# Minibinder mutants against a bacterial DUF3151 domain-containing protein

Target sequence: MAVNIPFGVRVILPDDPDNSREQTEAAQTAFEAGQLDAAAYRERLNTIVRAYPTCLSAWAALGELSLPDDVIAAYAYFRTGYHRGLDRGRASGWNGAQQLPWEHESNRGFLRCLYGLMLAATEINEASEAARTREFLFVLDPENPFEIEPPE

Starting binder sequence: VASREEIKRALRRFYRENKREFHEQYREHRKGKSLESLNRYLAATLYGYAYGNFGEVDYDFIYDLAWEFLAE

The predicted pose of the binder on its target:
């Protein structure tokens, strides 16, 4: 029987395993600084997810890297990180309706995957999924960290 | 695997127990102006809760339940 936790409570998800979020952030910083090209960055991210398949930050980064050129690959990456993030939340006692504010670093990988999934679903004209994910983002962080058009 | 009836009962209890807080949060954060906006917000909330308690669930089923609950 699930515990009925009050609506509106803010939750901090457990962070990505070991230092895998930090590894992902370092690779992303190196890429943005021009120290890694896209192929080298992708190889770095692939190494991280092979070692840490539950690293949401790395799934998000793979999706974000792929989105401009391969929306189907991006969709798959965002979907993987999104579902692993849902599993992490469920295992940690998050009830699925509690907020996951962006201000907490450990929530960001999941939120990036959800936002990326919304973008990818929109691009491939999966209208119901795009609408569902947009609404879910606003349930999880009403402060609108991605500055998207609010749901109707 | 939970039945649709089990899911519906759990979601109805959740909504009824949290209805005041849900509507307060909707008014505070959404600025929505329509029943459609309110229903979509409730459906997203119920979907998250259903996933947390039952795992993978059918969003269209949850969306329809949200309309039913708002009508009650």
């Amino acid at each position: 029987m699930a515990v009925n936790i009050p609506f509106g409570v803010r939750v901090i998800l457990p962070d990505d395993p070991d230092n895998s979020r930090e590894q992902t952030e370092a690779a992303q910083t190196a890429f943005e600084a021009g120290q890694l090209d896209a192929a080298a960055y992708r190889e770095r991210l692939n190494t991280i997810v092979r070692a840490y398949p539950t690293c949401l930050s790395a799934w998000a980064a793979l999706g974000e890297l792929s989105l401009p050129d391969d929306v189907i690959a991006a969709y798959a990456y965002f979907r993987t990180g999104y579902h692993r993030g849902l599993d992490r939340g469920r295992a940690s006692g998050w009830n699925g309706a509690q907020q996951l504010p962006w201000e907490h670093e450990s929530n960001r990988g999941f939120l990036r995957c959800l936002y990326g999934l919304m973008l990818a679903a929109t691009e491939i004209n999966e209208a119901s999924e795009a609408a569902r994910t947009r609404e879910f983002l606003f349930v999880l962080d009403p402060e609108n960290p991605f500055e998207i058009e609010p749901p109707e | 695997v939970a039945s649709r009836e089990e899911i519906k009962r759990a979601l109805r209890r959740f909504y009824r127990e949290n209805k005041r807080e849900f509507h307060e949060q909707y008014r505070e954060h959404r600025k929505g102006k329509s029943l459609e906006s309110l229903n979509r917000y409730l459906a997203a909330t119920l979907y998250g809760y259903a996933y947390g308690n039952f795992g993978e669930v059918d969003y269209d089923f949850i969306y329809d339940l949200a309309w039913e609950f708002l009508a009650e």

All structures and binding outcomes here are computational predictions, and none has been measured in an experiment.

## S34K

The S34K replacement is expected to reduce affinity. S34 lies in a binder loop and only grazes target E152. The lysine mutant cannot be placed reliably on the target, so its contacts offer no explanation, and the starting design remains the parent sequence.

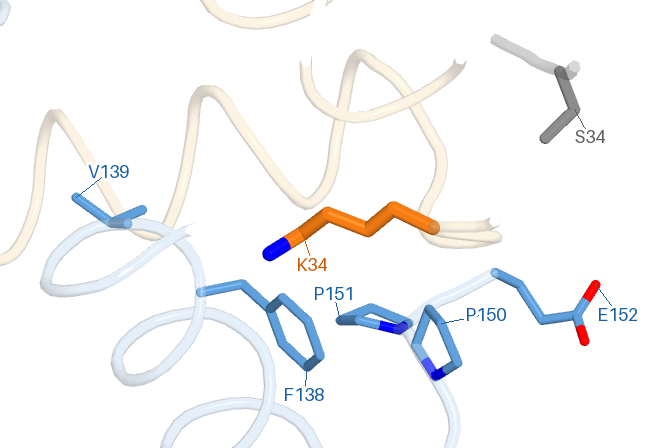
S34K is overlaid on the parent's pose near target P150, P151 and E152, with the old side chain gray, the new one orange and target residues blue. Throughout, dashed lines are the polar contacts of just the one model drawn; some don't hold up in repeat predictions, and the text doesn't count them.

## G52V

G52V, in binder helix 2, is expected to enhance affinity greatly. Glycine only brushes target R90 and N95, whereas valine rests against target R90, W94, N95 and G96 and hydrogen-bonds to R90 through its backbone. Its compact, branched side chain probably fills space that glycine leaves empty. This mutant becomes the parent sequence.

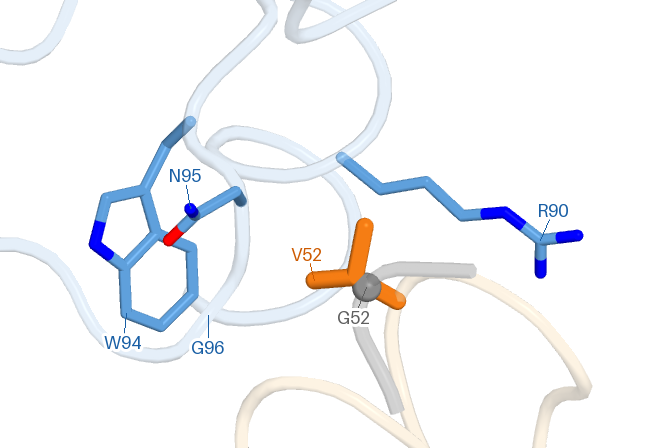
G52V is shown with target R90, W94, N95 and G96.

## F14D

In helix 1, F14D is expected to reduce affinity. The binder's phenylalanine lies against target A97, while aspartate finds no lasting partner. A short, charged side chain is probably a poor match for that small nonpolar surface. Binder S37 gains contact with target E152, but the parent sequence is kept.

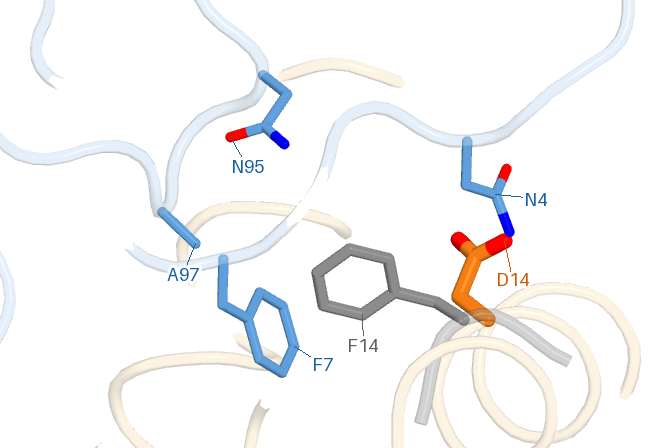
F14D is shown near target N4, F7, N95 and A97.

## R40K and A44W

Together, R40K and A44W in helix 2 are expected to reduce affinity sharply. In the parent sequence, R40 forms a salt bridge with target E135 and a hydrogen bond to the backbone of target E152, and binder A44 also sits against E135. The mutant has no dependable binding pose. Tryptophan may be too bulky and lysine may not reproduce arginine's bonding geometry, but their effects cannot be separated. Neither is kept.

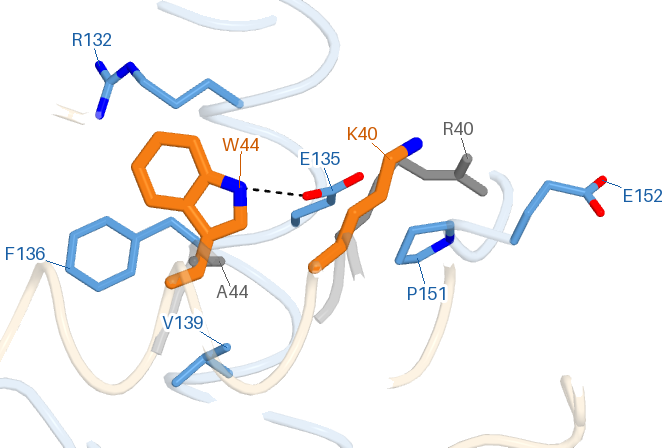
R40K and A44W appear with target R132, E135, F136 and E152.

## A44H

A44H alone is expected to reduce affinity severely. The binder's alanine fits its methyl group against target E135, and with histidine the complex is no longer modelled with confidence. A likely reading is that helix 2 runs too close to the target here to admit a ring. A44 stays.

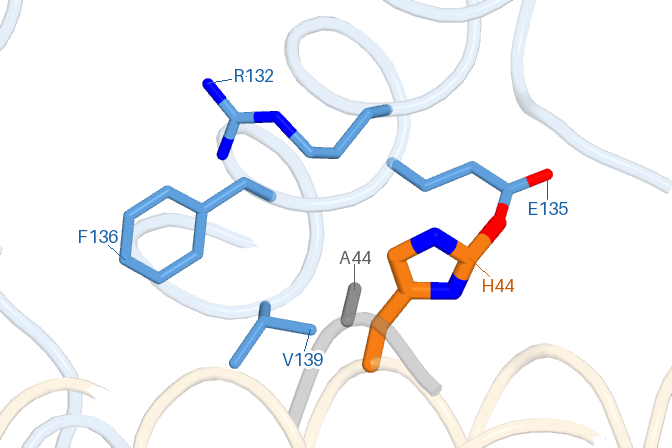
A44H appears with target R132, E135, F136 and V139.

## N18L

The helix 1 mutant N18L is expected to reduce affinity. Asparagine lies against target F7, a loop residue that leucine scarcely reaches. Although leucine is more hydrophobic, its shape may suit this spot less well than the flat amide does. The parent sequence keeps N18.

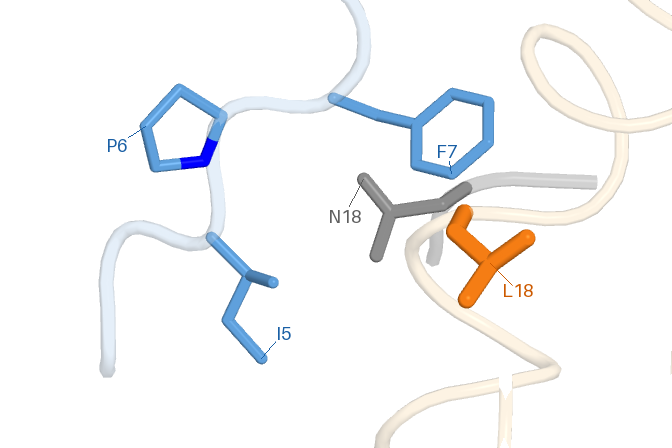
N18L is drawn beside target I5, P6 and F7.

## E21I and H29Y

Affinity is expected to stay about the same with E21I and H29Y, both in helix 1. Isoleucine takes over glutamate's contact with target F7, and tyrosine meets target P142 as histidine does. Both positions seem tolerant, although opposing effects could cancel. The pair is not carried forward.

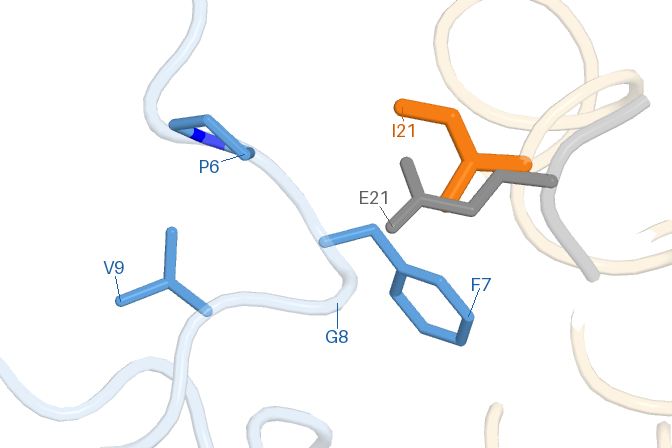
E21I is drawn beside target P6, F7, G8 and V9.

## F14L and R40H

Combining F14L with R40H is expected to reduce affinity. Binder position 14 shifts its contact from target A97 to target P6. Binder H40 still touches target E135, but lacks arginine's salt bridge to it and the hydrogen bond to the target's E152 backbone. Histidine is shorter and mostly neutral, which could explain the decline, though F14L may contribute. The parent sequence stands.

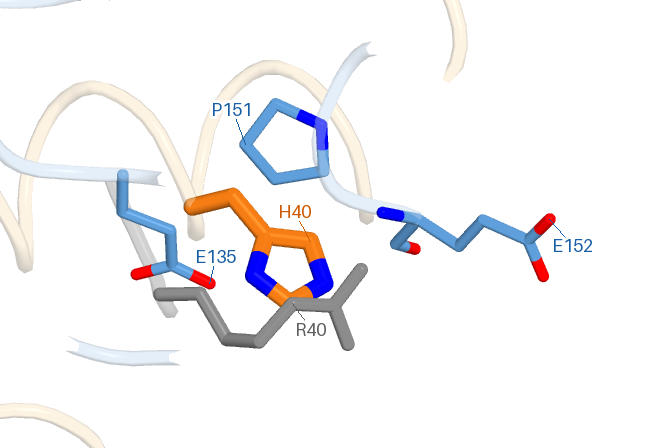
R40H is shown with target E135, P151 and E152.

## R40F

On its own, R40F is expected to reduce affinity. The ring contacts target A131 and E135 but cannot make arginine's salt bridge or hydrogen bond. Elsewhere, binder S34 gains a hydrogen bond to the target's E152 backbone and binder Y41 reaches target F138, while binder R30 leaves target P151. The new contacts apparently do not repay the lost charge pairing, and R40 is retained.

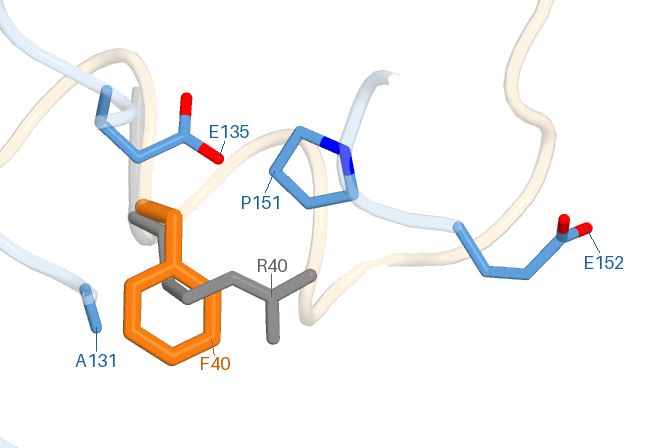
R40F is shown with target A131, E135, P151 and E152.

## E21A and F22I

The neighbouring helix 1 replacements E21A and F22I are expected to enhance affinity. Both original side chains lie against target F7, yet in this mutant alanine only skims it and isoleucine has no consistent target contact. Binder R30 gains contact with target F138, and binder F14 loses target A97.

These contacts do not readily explain the gain. Smaller side chains may let the helix settle differently, but neither replacement can be credited alone. Both enter the parent sequence.

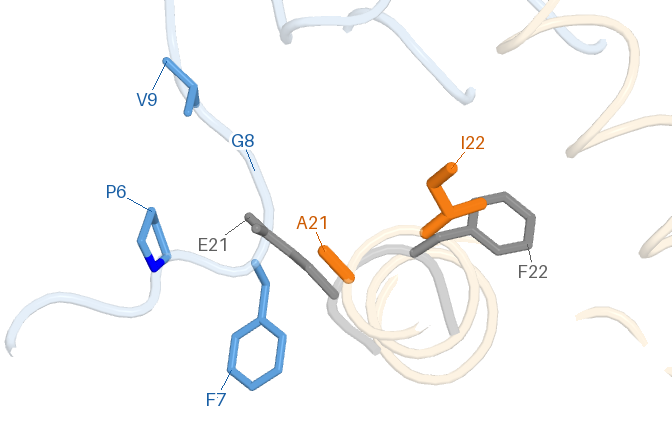
E21A and F22I appear beside target P6, F7, G8 and V9.

## Q25E and R30Y

Q25E with R30Y, further along helix 1, is expected to reduce affinity. Binder E25 keeps the contact with target F7 and hydrogen-bonds to target Q99. At binder position 30, tyrosine trades the salt bridge with target E135 for a hydrogen bond. It still touches target P151 but gives up the bond to that backbone and the contact with target F138.

Binder Y41 gains target F7, while binder Y51 loses its hold on target H83. Removing a positive charge beside E135 is a plausible cause, though it is not isolated. Neither replacement is kept.

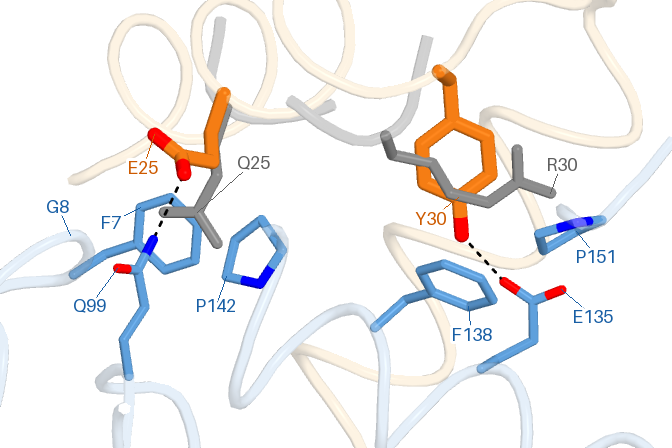
Q25E and R30Y appear with target F7, Q99, E135, F138 and P151.

## Y51E

In helix 2, Y51E is expected to enhance affinity. Tyrosine hydrogen-bonds to target H83 and lies against it and target L86. Glutamate keeps the L86 contact, touches and hydrogen-bonds to target Y82, and forms a salt bridge with target R132. A carboxylate probably suits this site because it can pair with both a hydroxyl and a positive charge.

Binder F14 also regains target A97, binder N53 bonds to the target's N95 backbone, and binder Y59 meets target S128. Y51E joins the parent sequence.

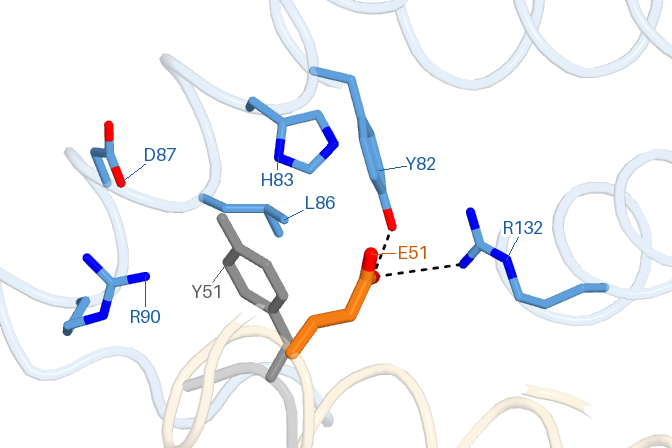
Y51E is drawn among target Y82, H83, L86 and R132.

## E51I

E51I is expected to reduce affinity by a wide margin. Isoleucine contacts target L86 and F136, and its backbone bonds to target R90, but the polar links to target Y82 and R132 disappear. Binder Q25 also loses target V139 and P142, and binder R30 loses target F138. Hydrophobic contact seems unable to stand in for the carboxylate, and E51 remains.

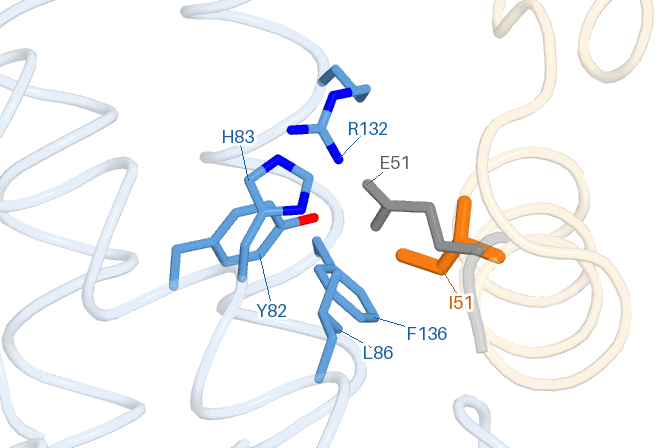
E51I is drawn among target Y82, L86, R132 and F136.

## E51A

Shortening the same side chain with E51A is expected to reduce affinity. Alanine makes only glancing contact with target L86 and cannot bond to target Y82 or R132. In helix 1, binder N18 loses its hydrogen bond to target F7, and binder Q25 and R30 lose target P142 and F138, respectively. The penalty is milder than isoleucine's, suggesting that branched bulk adds to the cost of losing the charge. The parent sequence is unchanged.

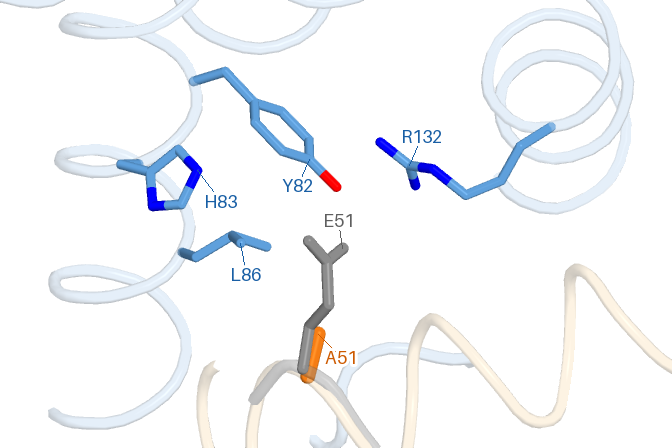
E51A is shown near target Y82, H83, L86 and R132.

## A21L and H29F

The A21L and H29F mutant is expected to leave affinity essentially unchanged. The two positions keep their respective target partners, F7 and P142. Binder F14 gains target F7 and binder Y41 gains target E135, while binder N18 loses its bond to F7 and binder Q25 loses target F7 and Q99. These shifts may roughly balance, and the pair is not adopted.

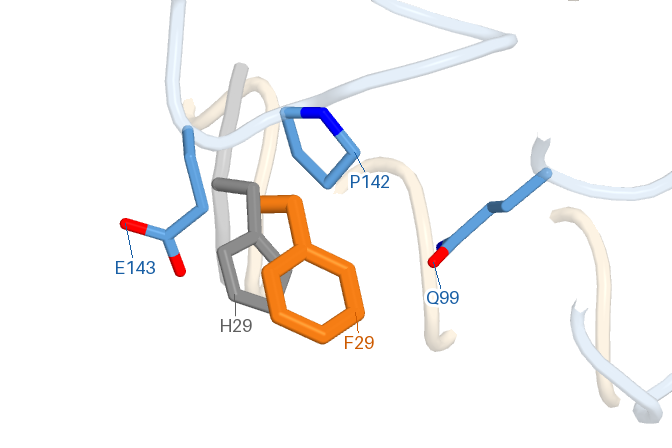
H29F is shown near target Q99, P142 and E143.

## G48D and V52S

Two helix 2 replacements, G48D and V52S, are expected to reduce affinity greatly. In the parent sequence, G48 lightly touches target N95, G96 and F136, and binder V52 nestles against target R90 and the W94 to G96 loop. No reliable pose emerges for the mutant. Aspartate may force a charge into a narrow gap, and serine may fill valine's space poorly, but the blame cannot be divided. Both are dropped.

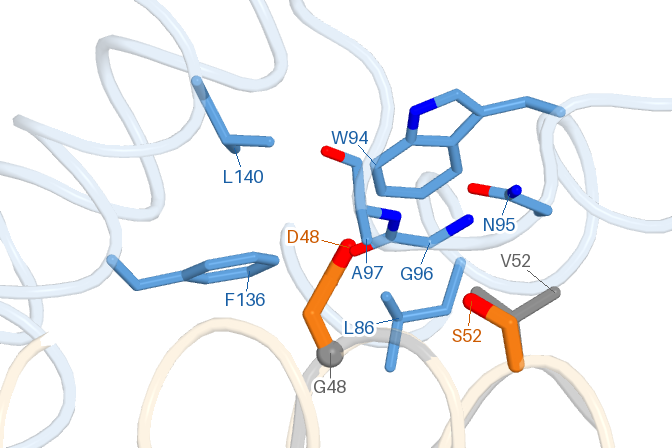
G48D and V52S are overlaid on the parent's pose near target W94, N95, G96 and F136.

## A44N and V52S

Pairing A44N with V52S is expected to reduce affinity steeply. Binder A44 sits against target E135 and F136 in the parent sequence, and the mutant's placement is uncertain. Crowding by asparagine would agree with the histidine and tryptophan mutants, while serine would remove valine's nonpolar bulk. V52S never appears alone, so its share is unknown. The binder keeps A44 and V52.

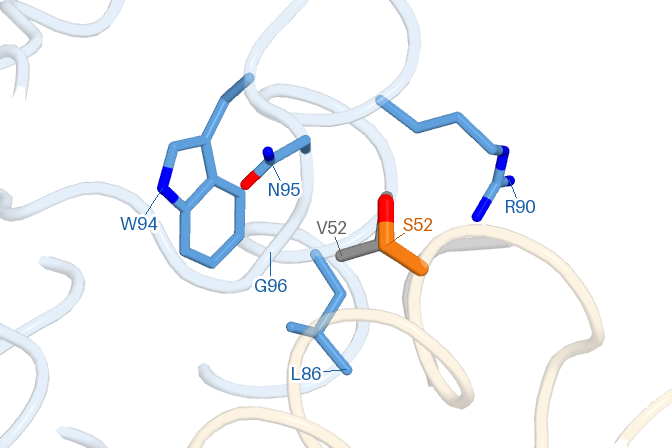
V52S appears with target R90, W94, N95 and G96.

## I22E

Back in helix 1, I22E is expected to reduce affinity. Isoleucine does contact target F7 in the current parent sequence, and so does glutamate, though a charge is probably less welcome against that ring. Further away, binder R30, N53 and Y59 lose their links to target F138, N95 and S128, respectively. I22 is retained.

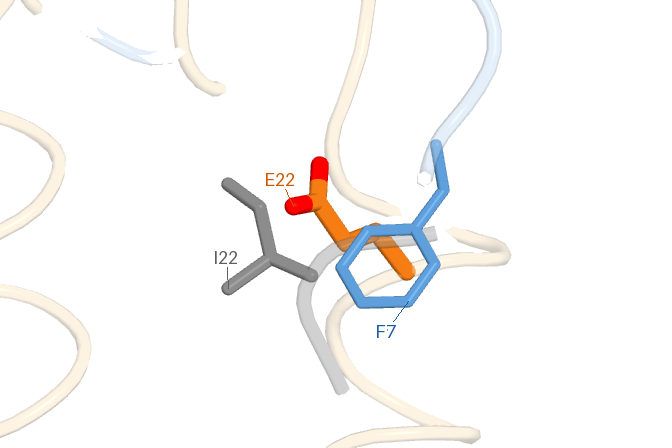
I22E is drawn beside target F7.

## E17R

No appreciable change in affinity is expected from E17R in helix 1. Glutamate hardly reaches target N4, whereas arginine hydrogen-bonds to it, and binder R30 shifts its packing from target P151 to P150. The new bond may be worth little because water competes for it. The parent sequence keeps E17.

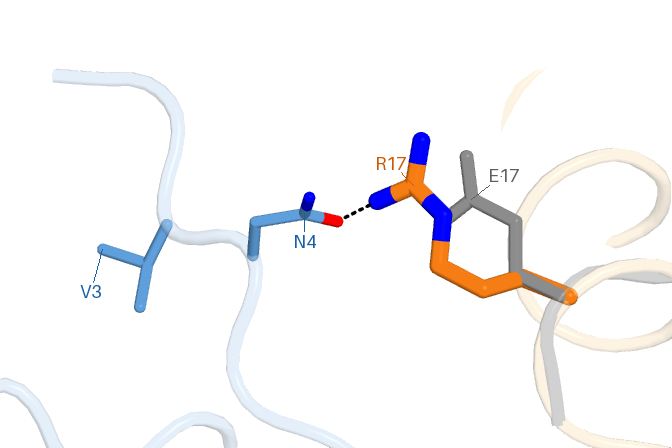
E17R is drawn beside target V3 and N4.

## E21A, F22I, Y51E and G52V combined

The best design carries these four replacements, which together are expected to enhance affinity greatly over the starting binder. Its interface is predicted with confidence.

Final binder sequence: VASREEIKRALRRFYRENKRAIHEQYREHRKGKSLESLNRYLAATLYGYAEVNFGEVDYDFIYDLAWEFLAE

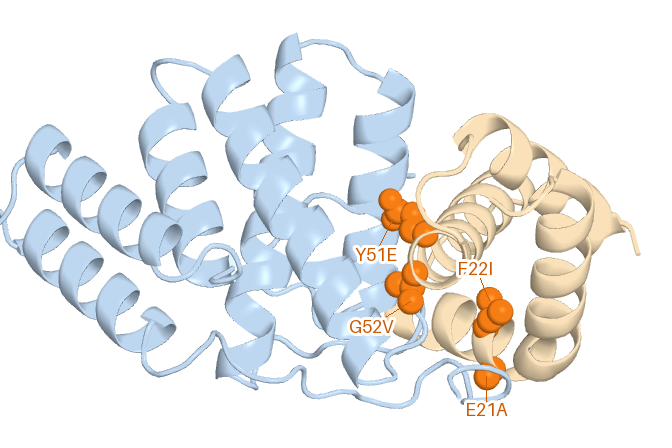
The whole final complex shows the target in pale blue and the binder in pale orange, with side chains that differ from the start as orange spheres.

## What this target wants from a binder

The clearest predicted preferences lie on binder helix 2. At position 52, valine is favored over glycine against target R90 and the W94 to G96 loop. Position 51 does best with glutamate, which reaches target Y82 and R132, and fares worse with tyrosine, alanine or isoleucine. Around target E135, the predictions favor a small alanine at binder position 44 and a salt-bridging arginine at 40. Arginine at 30 and glycine at 48 also look worth keeping, although that evidence comes only from double mutants.

Along binder helix 1, the predictions favor F14 beside target A97, and binder N18 with the A21 and I22 pair around target F7. Binder positions 17, 21 and 29 appear more permissive: 17 accepts either charge, and in double mutants 21 accepts larger aliphatic side chains and 29 other aromatic rings.

The predictions argue against added bulk at binder position 44, acidic side chains at 14 or 22, leucine at 18, lysine at 34, and loss of the charge pairs at 40 and 51. Overall, they favor compact side chains where helix 2 lies close to the target, with complementary charges facing target R132 and E135.